# Mutating a minibinder against a Helicobacter pyridoxamine 5'-phosphate oxidase domain protein

The target is the pyridoxamine 5'-phosphate oxidase N-terminal domain-containing protein from Helicobacter.

Target sequence: MGKFTLTQIDKILALGVFYLATKGTCGNPRVRPISSYIVHNGKLYFGTSKNKNLYKHIEQHSGVEICISTPDILSLRIRGDAHIVNHLDAKEALMAKYKRIAQSFDNNPAHPNFVIFYLENISAQLQDFSGNILLYREN

Starting binder: MKKLTKKQEKKIEKLFKEMREGEEKVKKEKGEPSPETKQYFKDLREQVKELLEETGNVELARKVYMFLFRAFLKN

Computed backbone of the complex, before any changes:
């Protein structure tokens, strides 16, 4: 079984909208579309806001899963533990990559509502429509 | 490595030829590849070889190659 690199995950996530699942505060699964991320210094970062349910969910339970599917009938699933951090360089990099994010936080990487997290203990699987695992990664 | 038939060996040859031609097309269209691009294709070639060795399934390996190559092109 072939090894999956973070660079390959990057290229796949850049294809479009992906969905990030969390454990809701009530204990039920919750999911939302996300289209912004950055691979920076060997870590996969995502941004959110303190006023979003995503933030509240990962604050209480770090386990998350991401899924992206493409018209080629392949899907990438990424599981990991969301680790909230104050890595200003990663915040700057995310804002540089996505002007909409920069505008949402007044071009201020230190904006008090701007939250960034990366995934620890990443496991990822690339699967075909039949469920065959084509590539995988464990961290 | 899985045991290979002569037909599978020819399919593998065709796949690696396709992979080389795709990389040359990228070089012709986008210029000399960056170190990051070179590493991306190095990793992809190694992963295709490993998948073939583990499974003997040329069609599966080609599917992985095509997907990751197209993902590269769309970025």
């Amino acid at each position: 079984m072939g090894k999956f690199t973070l660079t390959q995950i990057d290229k796949i996530l850049a294809l479009g909208v992906f969905y990030l699942a969390t454990k809701g505060t009530c204990g039920n699964p919750r999911v939302r579309p996300i289209s912004s991320y950055i691979v920076h210094n060997g870590k996969l970062y995502f941004g959110t806001s303190k006023n979003k349910n995503l933030y509240k969910h990962i604050e209480q339970h770090s386990g998350v899963e991401i899924c992206i599917s493409t018209p080629d009938i392949l899907s990438l699933r990424i599981r990991g533990d969301a680790h909230i951090v104050n890595h200003l360089d990663a915040k700057e990099a995310l804002m540089a990559k996505y002007k909409r994010i920069a505008q949402s936080f007044d071009n201020n990487p230190a904006h008090p509502n701007f939250v960034i997290f990366y995934l620890e203990n990443i496991s990822a699987q690339l699967q075909d429509f039949s469920g065959n695992i084509l590539l995988y990664r464990e961290n | 490595m899985k045991k290979l038939t002569k037909k599978q060996e020819k399919k593998i040859e065709k796949l690696f030829k396709e992979m080389r031609e795709g990389e040359e097309k990228v070089k012709k269209e986008k210029g000399e590849p960056s170190p990051e691009t070179k590493q991306y294709f190095k990793d992809l070639r190694e992963q295709v070889k490993e998948l073939l060795e583990e499974t003997g399934n040329v069609e599966l390996a080609r599917k992985v190659y095509m997907f990751l190559f197209r993902a590269f092109l769309k970025n």

All structures and binding outcomes here are computed predictions, and none comes from an experiment.

## 1. L60Y+F67W+A71E

With L60Y+F67W+A71E, all in binder helix 3, predicted affinity is lower than for the starting design, which remains the reference (the best design so far). The variant adds aromatic bulk and a negative charge. Neither design docks convincingly, so contacts cannot explain the loss, and no single mutation can be blamed.

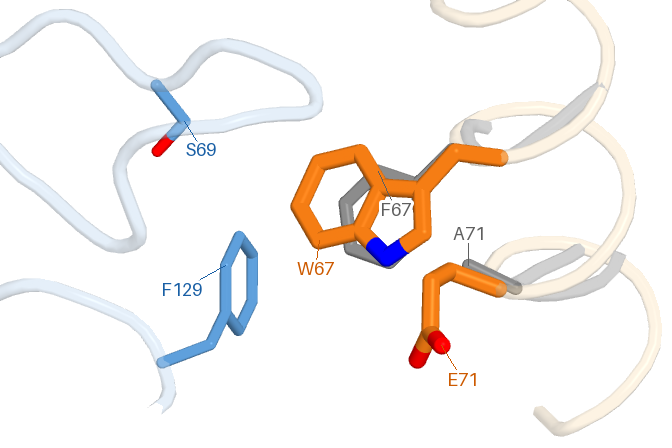
F67W and A71E near target Ser69 and Phe129, with the old binder overlaid on the new pose, old side chains gray, new ones orange and target residues blue. These views use one predicted model apiece and draw its polar contacts as dashes; the text follows the consensus of the predictions, so the two can differ.

## 2. L44K

L44K, in helix 2, underperforms the starting design in silico and is dropped. Replacing leucine with a charged residue might disturb the binder's own packing, but without a reliable placement for either design, that is a guess.

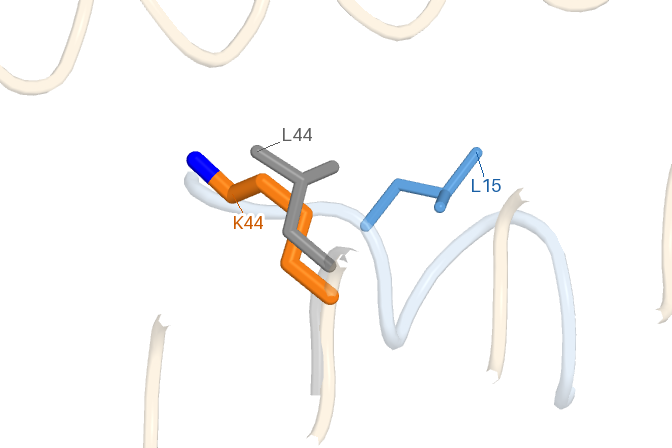
L44K near target Leu15, with the old binder overlaid on the new pose.

## 3. F67L

F67L, in helix 3, gives a predicted gain and becomes the reference. The binder now has a well-defined placement, with Leu67 nestled against target Ile12, Thr70, Leu74 and Leu126. This largely aliphatic patch probably accommodates a branched side chain more easily than a rigid ring.

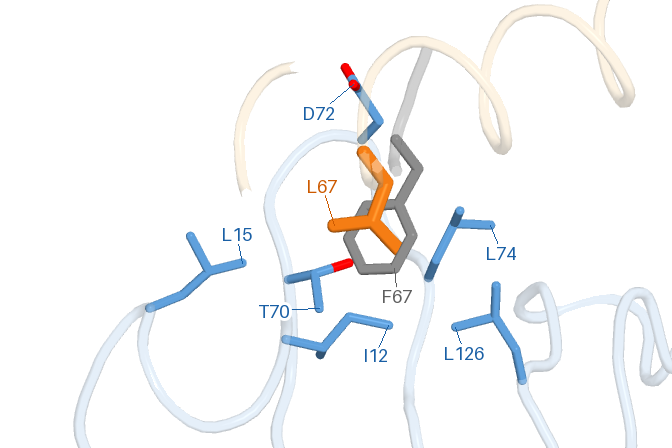
F67L among target Ile12, Leu15, Thr70, Asp72, Leu74 and Leu126.

## 4. Q47N

Predicted affinity is higher with Q47N, in helix 2, so it is carried forward. Both amides hydrogen-bond to target Gln8 and the backbone of target Lys3, and both rest against target Leu135. The unchanged contacts do not explain the gain, though the shorter asparagine may give up less flexibility on binding.

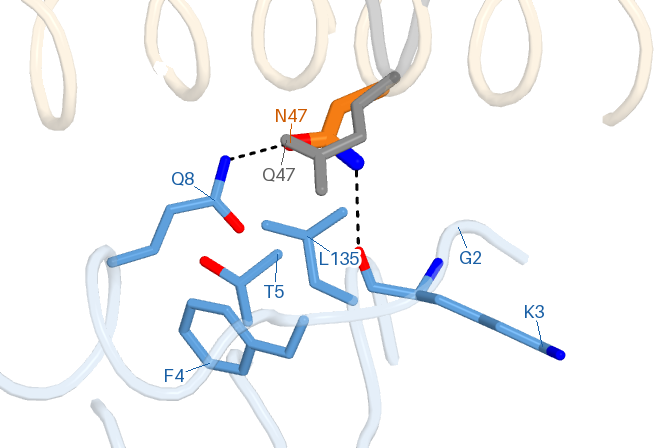
Q47N beside target Lys3, Gln8 and Leu135.

## 5. E54R

The helix 2 charge reversal E54R outperforms the reference in silico and is kept. Glu54 lies against target Met1 and hydrogen-bonds to its backbone, whereas Arg54 bonds to the backbone of target Ile133 and Leu134. Arginine's reach and donor groups suit backbone carbonyls, which may account for the gain. Meanwhile, binder Glu50 settles against target Met1, and binder Asn75 loses its bond to the backbone of target Lys11.

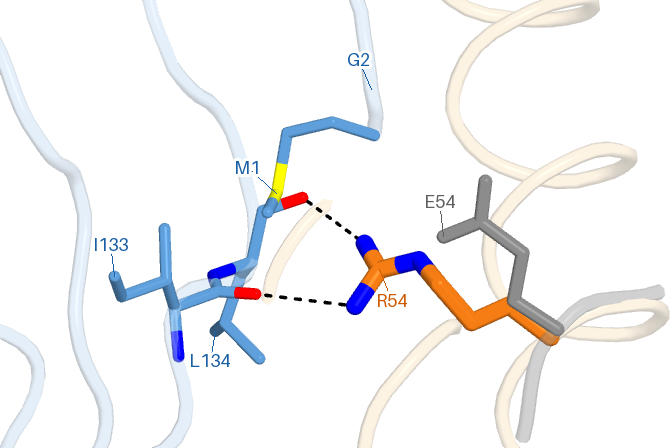
E54R with target Met1, Gly2, Ile133 and Leu134.

## 6. E50L

E50L, in helix 2, brings a predicted loss, so Glu50 stays. The glutamate lies along target Met1 and Gly2 and hydrogen-bonds to the Met1 backbone, while leucine only grazes Met1. The target's N-terminus seems to prefer a polar partner that can accept a hydrogen bond.

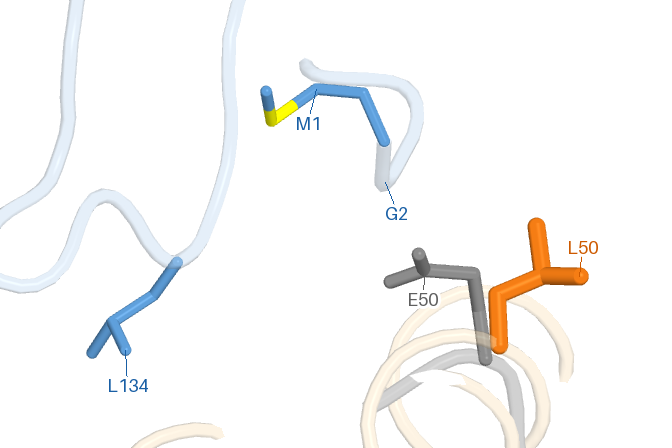
E50L near target Met1, Gly2 and Leu134.

## 7. K63R

K63R, in helix 3, leaves predicted affinity about the same and is not adopted. Lys63 only brushes target Asp72 and Leu74, whereas Arg63 hydrogen-bonds to the Asp72 backbone. Binder Arg54 also picks up contact with target Met1. The new bond may do little more than replace one to water.

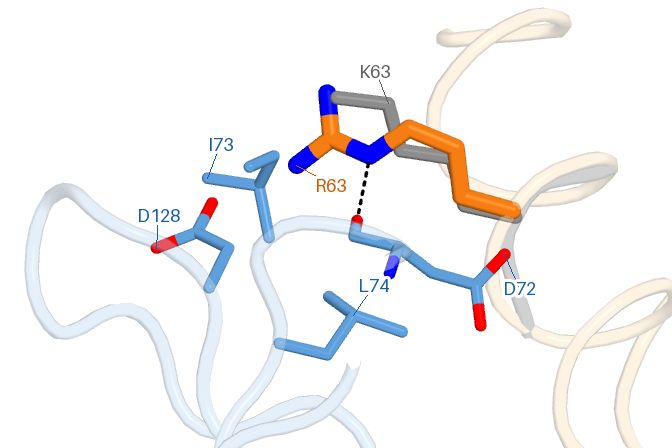
K63R beside target Asp72, Ile73, Leu74 and Asp128.

## 8. M66L

The helix 3 mutation M66L is roughly neutral in silico, and the reference stands. Neither side chain keeps a consistent contact with the target, which fits the outcome. Binder Asn75 regains its bond to the backbone of target Lys11, without evident benefit.

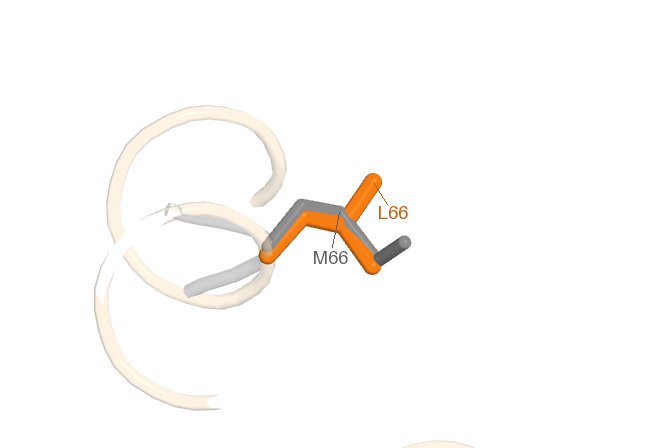
M66L, with no target residue close enough to be drawn.

## 9. D43E

With D43E, in helix 2, predicted affinity is lower, and Asp43 is retained. Both acids sit at the rim of the interface, making only glancing contact with target Thr5 and Gln8. The side chain grows by a methylene and keeps its charge, and the contacts do not reveal why that hurts.

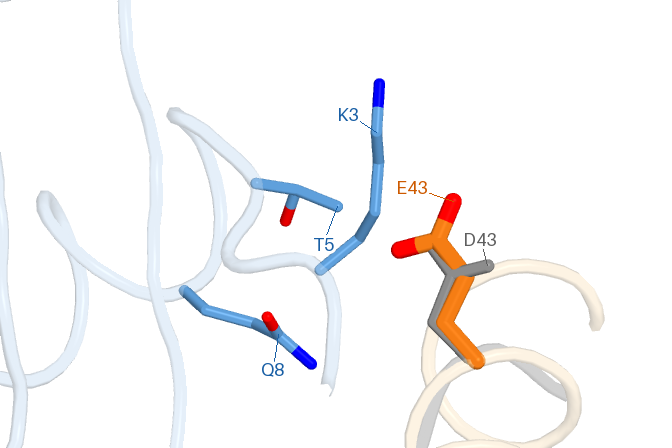
D43E near target Lys3, Thr5 and Gln8.

## 10. A71K

A71K, in helix 3, produces a large predicted loss and is discarded. Ala71 fits against target Lys11 and Leu15, but lysine keeps only the Lys11 contact. Binder Phe72 gains contact with that same residue, while binder Leu60 and Val64 lose target Asp128 and Leu126, respectively, and binder Arg70 loses its salt bridge to target Asp72. A long cation beside a target lysine probably shifts the helix through crowding and repulsion.

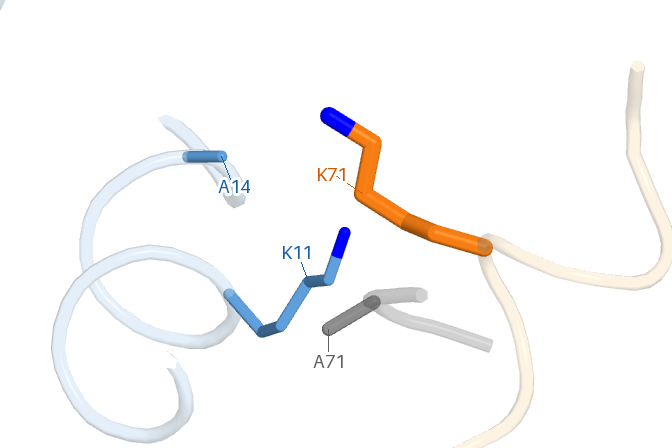
A71K near target Lys11 and Ala14, with the old binder overlaid on the new pose.

## 11. L51W

L51W, in helix 2, underperforms by a wide margin in silico, so Leu51 stays. Leucine rests on target Leu134, and tryptophan extends to Ile133 as well. However, binder Arg54 loses its backbone bonds to those residues, suggesting that the indole crowds it out. The bond from binder Asn75 to target Lys11 returns but does not compensate.

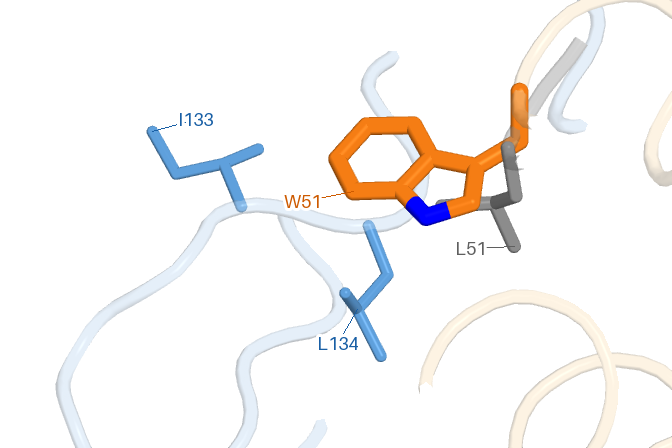
L51W against target Ile133 and Leu134.

## 12. F72L

Predicted affinity is essentially unchanged by F72L, in helix 3, and Phe72 is retained. Either side chain only skims target Lys11. Binder Asn75 recovers its backbone bond to that lysine, while binder Arg70 loses its salt bridge to target Asp72. These changes may cancel, or neither may matter much.

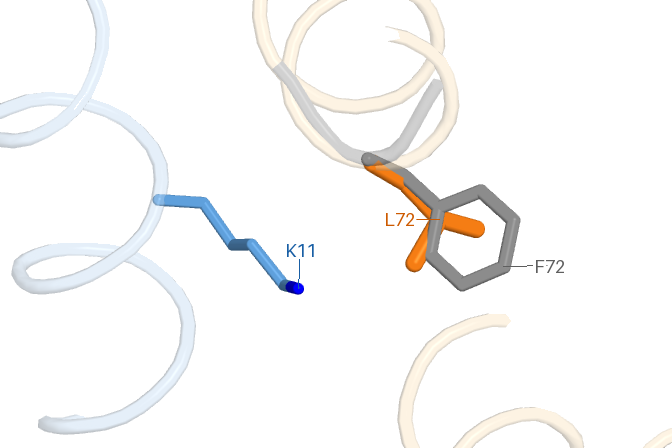
F72L beside target Lys11.

## 13. L67F

L67F restores the original helix 3 residue, and predicted affinity is far lower, so Leu67 stays. Like leucine, the ring contacts target Ile12, Thr70, Leu74 and Leu126, and it adds Leu15. Binder Asn75 also regains its bond to target Lys11. Yet binder Leu60 and Val64 come away from target Asp128 and Leu126. The ring appears to prop the helix off the surface, consistent with variant 3.

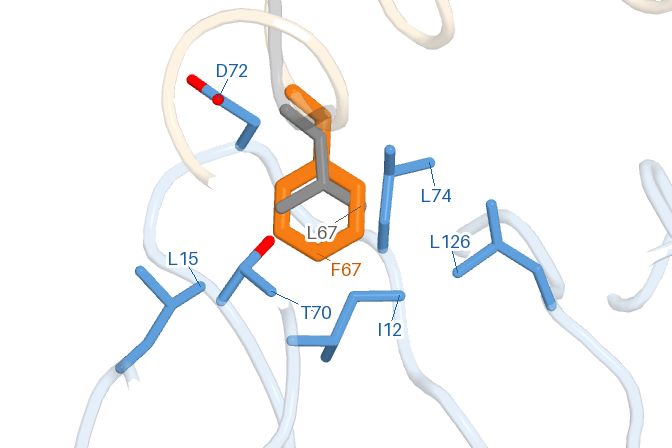
L67F among target Ile12, Leu15, Thr70, Asp72, Leu74 and Leu126.

## 14. K38L+K63R+N75S

K38L+K63R+N75S yields a predicted gain, and all three mutations enter the reference. Position 38, in helix 2, has no lasting target contact either way. In helix 3, Arg63 replaces lysine's faint contacts with bonds to the backbone of target Asp72 and Ile73 and packing against Leu74. At the binder's C-terminus, Ser75 keeps asparagine's contact with target Lys11 and adds a hydrogen bond to it. Since K63R alone is neutral, the gain presumably needs at least one of the other mutations.

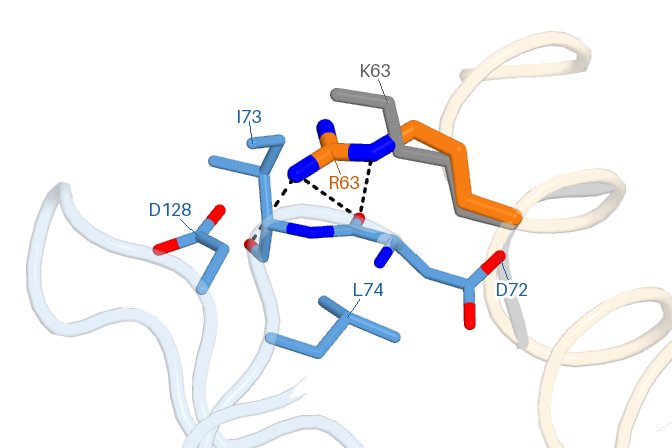
K63R with target Asp72, Ile73, Leu74 and Asp128.

## 15. R63M+M66Q+A71S

A large predicted loss follows R63M+M66Q+A71S, all in helix 3, and none is kept. Met63 still touches target Leu74 but cannot make arginine's backbone bonds, and Gln66 loses methionine's slight contact with target Asp72. Ser71 keeps target Lys11 but loses Leu15, which binder Lys74 also stops touching. Losing Leu15 echoes A71K and makes position 71 a suspect, although this variant cannot separate the three effects.

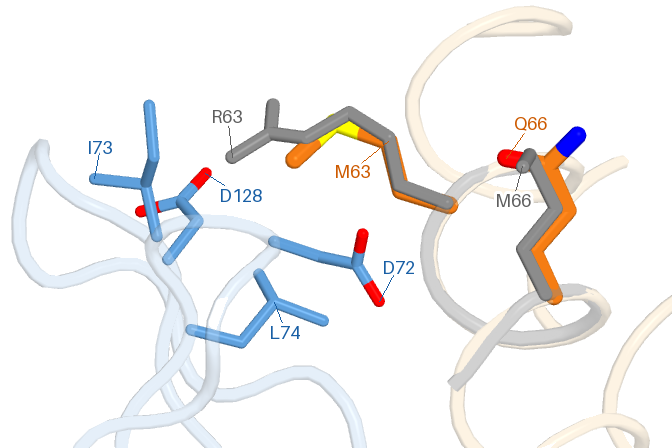
R63M and M66Q near target Asp72, Ile73, Leu74 and Asp128.

## 16. L60A

L60A, in helix 3, performs about as well as the reference in silico and is not adopted. Alanine keeps leucine's contact with target Leu134 but loses Asp128, and binder Arg63 loses its backbone bonds to target Asp72 and Ile73. Neither the Asp128 contact nor those bonds therefore seem essential.

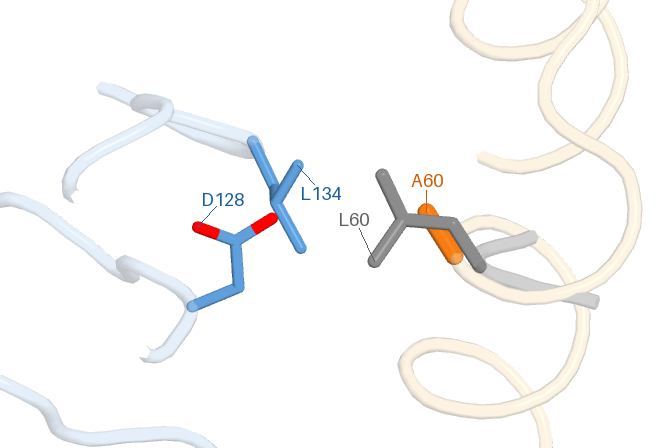
L60A near target Asp128 and Leu134.

## What this target wants from a binder

The best design is variant 14, which carries K38L+Q47N+E54R+K63R+F67L+N75S. Its predicted affinity is far higher than the starting design's, and its interface is modelled with confidence.

Final binder: MKKLTKKQEKKIEKLFKEMREGEEKVKKEKGEPSPETLQYFKDLRENVKELLERTGNVELARRVYMLLFRAFLKS

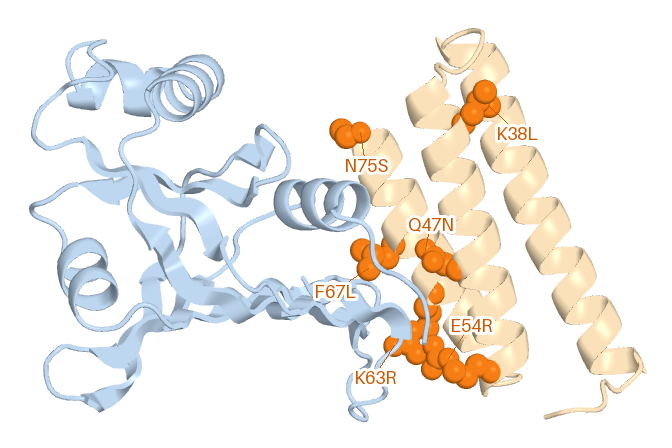
The final complex, with the target pale blue, the binder pale orange and side chains that differ from the start as orange spheres.

On binder helix 3, the predictions favor compact nonpolar side chains: leucine at 67 for the patch formed by target Ile12, Thr70, Leu74 and Leu126, and alanine at 71 against target Lys11 and Leu15. Binder Val64 and Leu68, along with Tyr40 on helix 2, extend this surface, though none is tested by mutation.

On helix 2, they favor hydrogen bonds to the target backbone, from Asn47 to target Lys3, Glu50 to the target's N-terminus, and Arg54 to target Ile133 and Leu134. Leucine at 51 appears to leave room for that arginine. Binder Leu38, Arg63 and Ser75 are supported only as a group, while positions 60, 66 and 72 tolerate the nonpolar replacements tried singly.

Above all, the predictions argue against extra bulk where the fit is close: aromatics at binder positions 51 or 67, or lysine at 71. Leucine at 50 and glutamate at 43 are also disfavored, as is lysine at 44 in the starting design. A larger side chain can touch more of this target and still lower predicted affinity, apparently by costing its neighbors their contacts.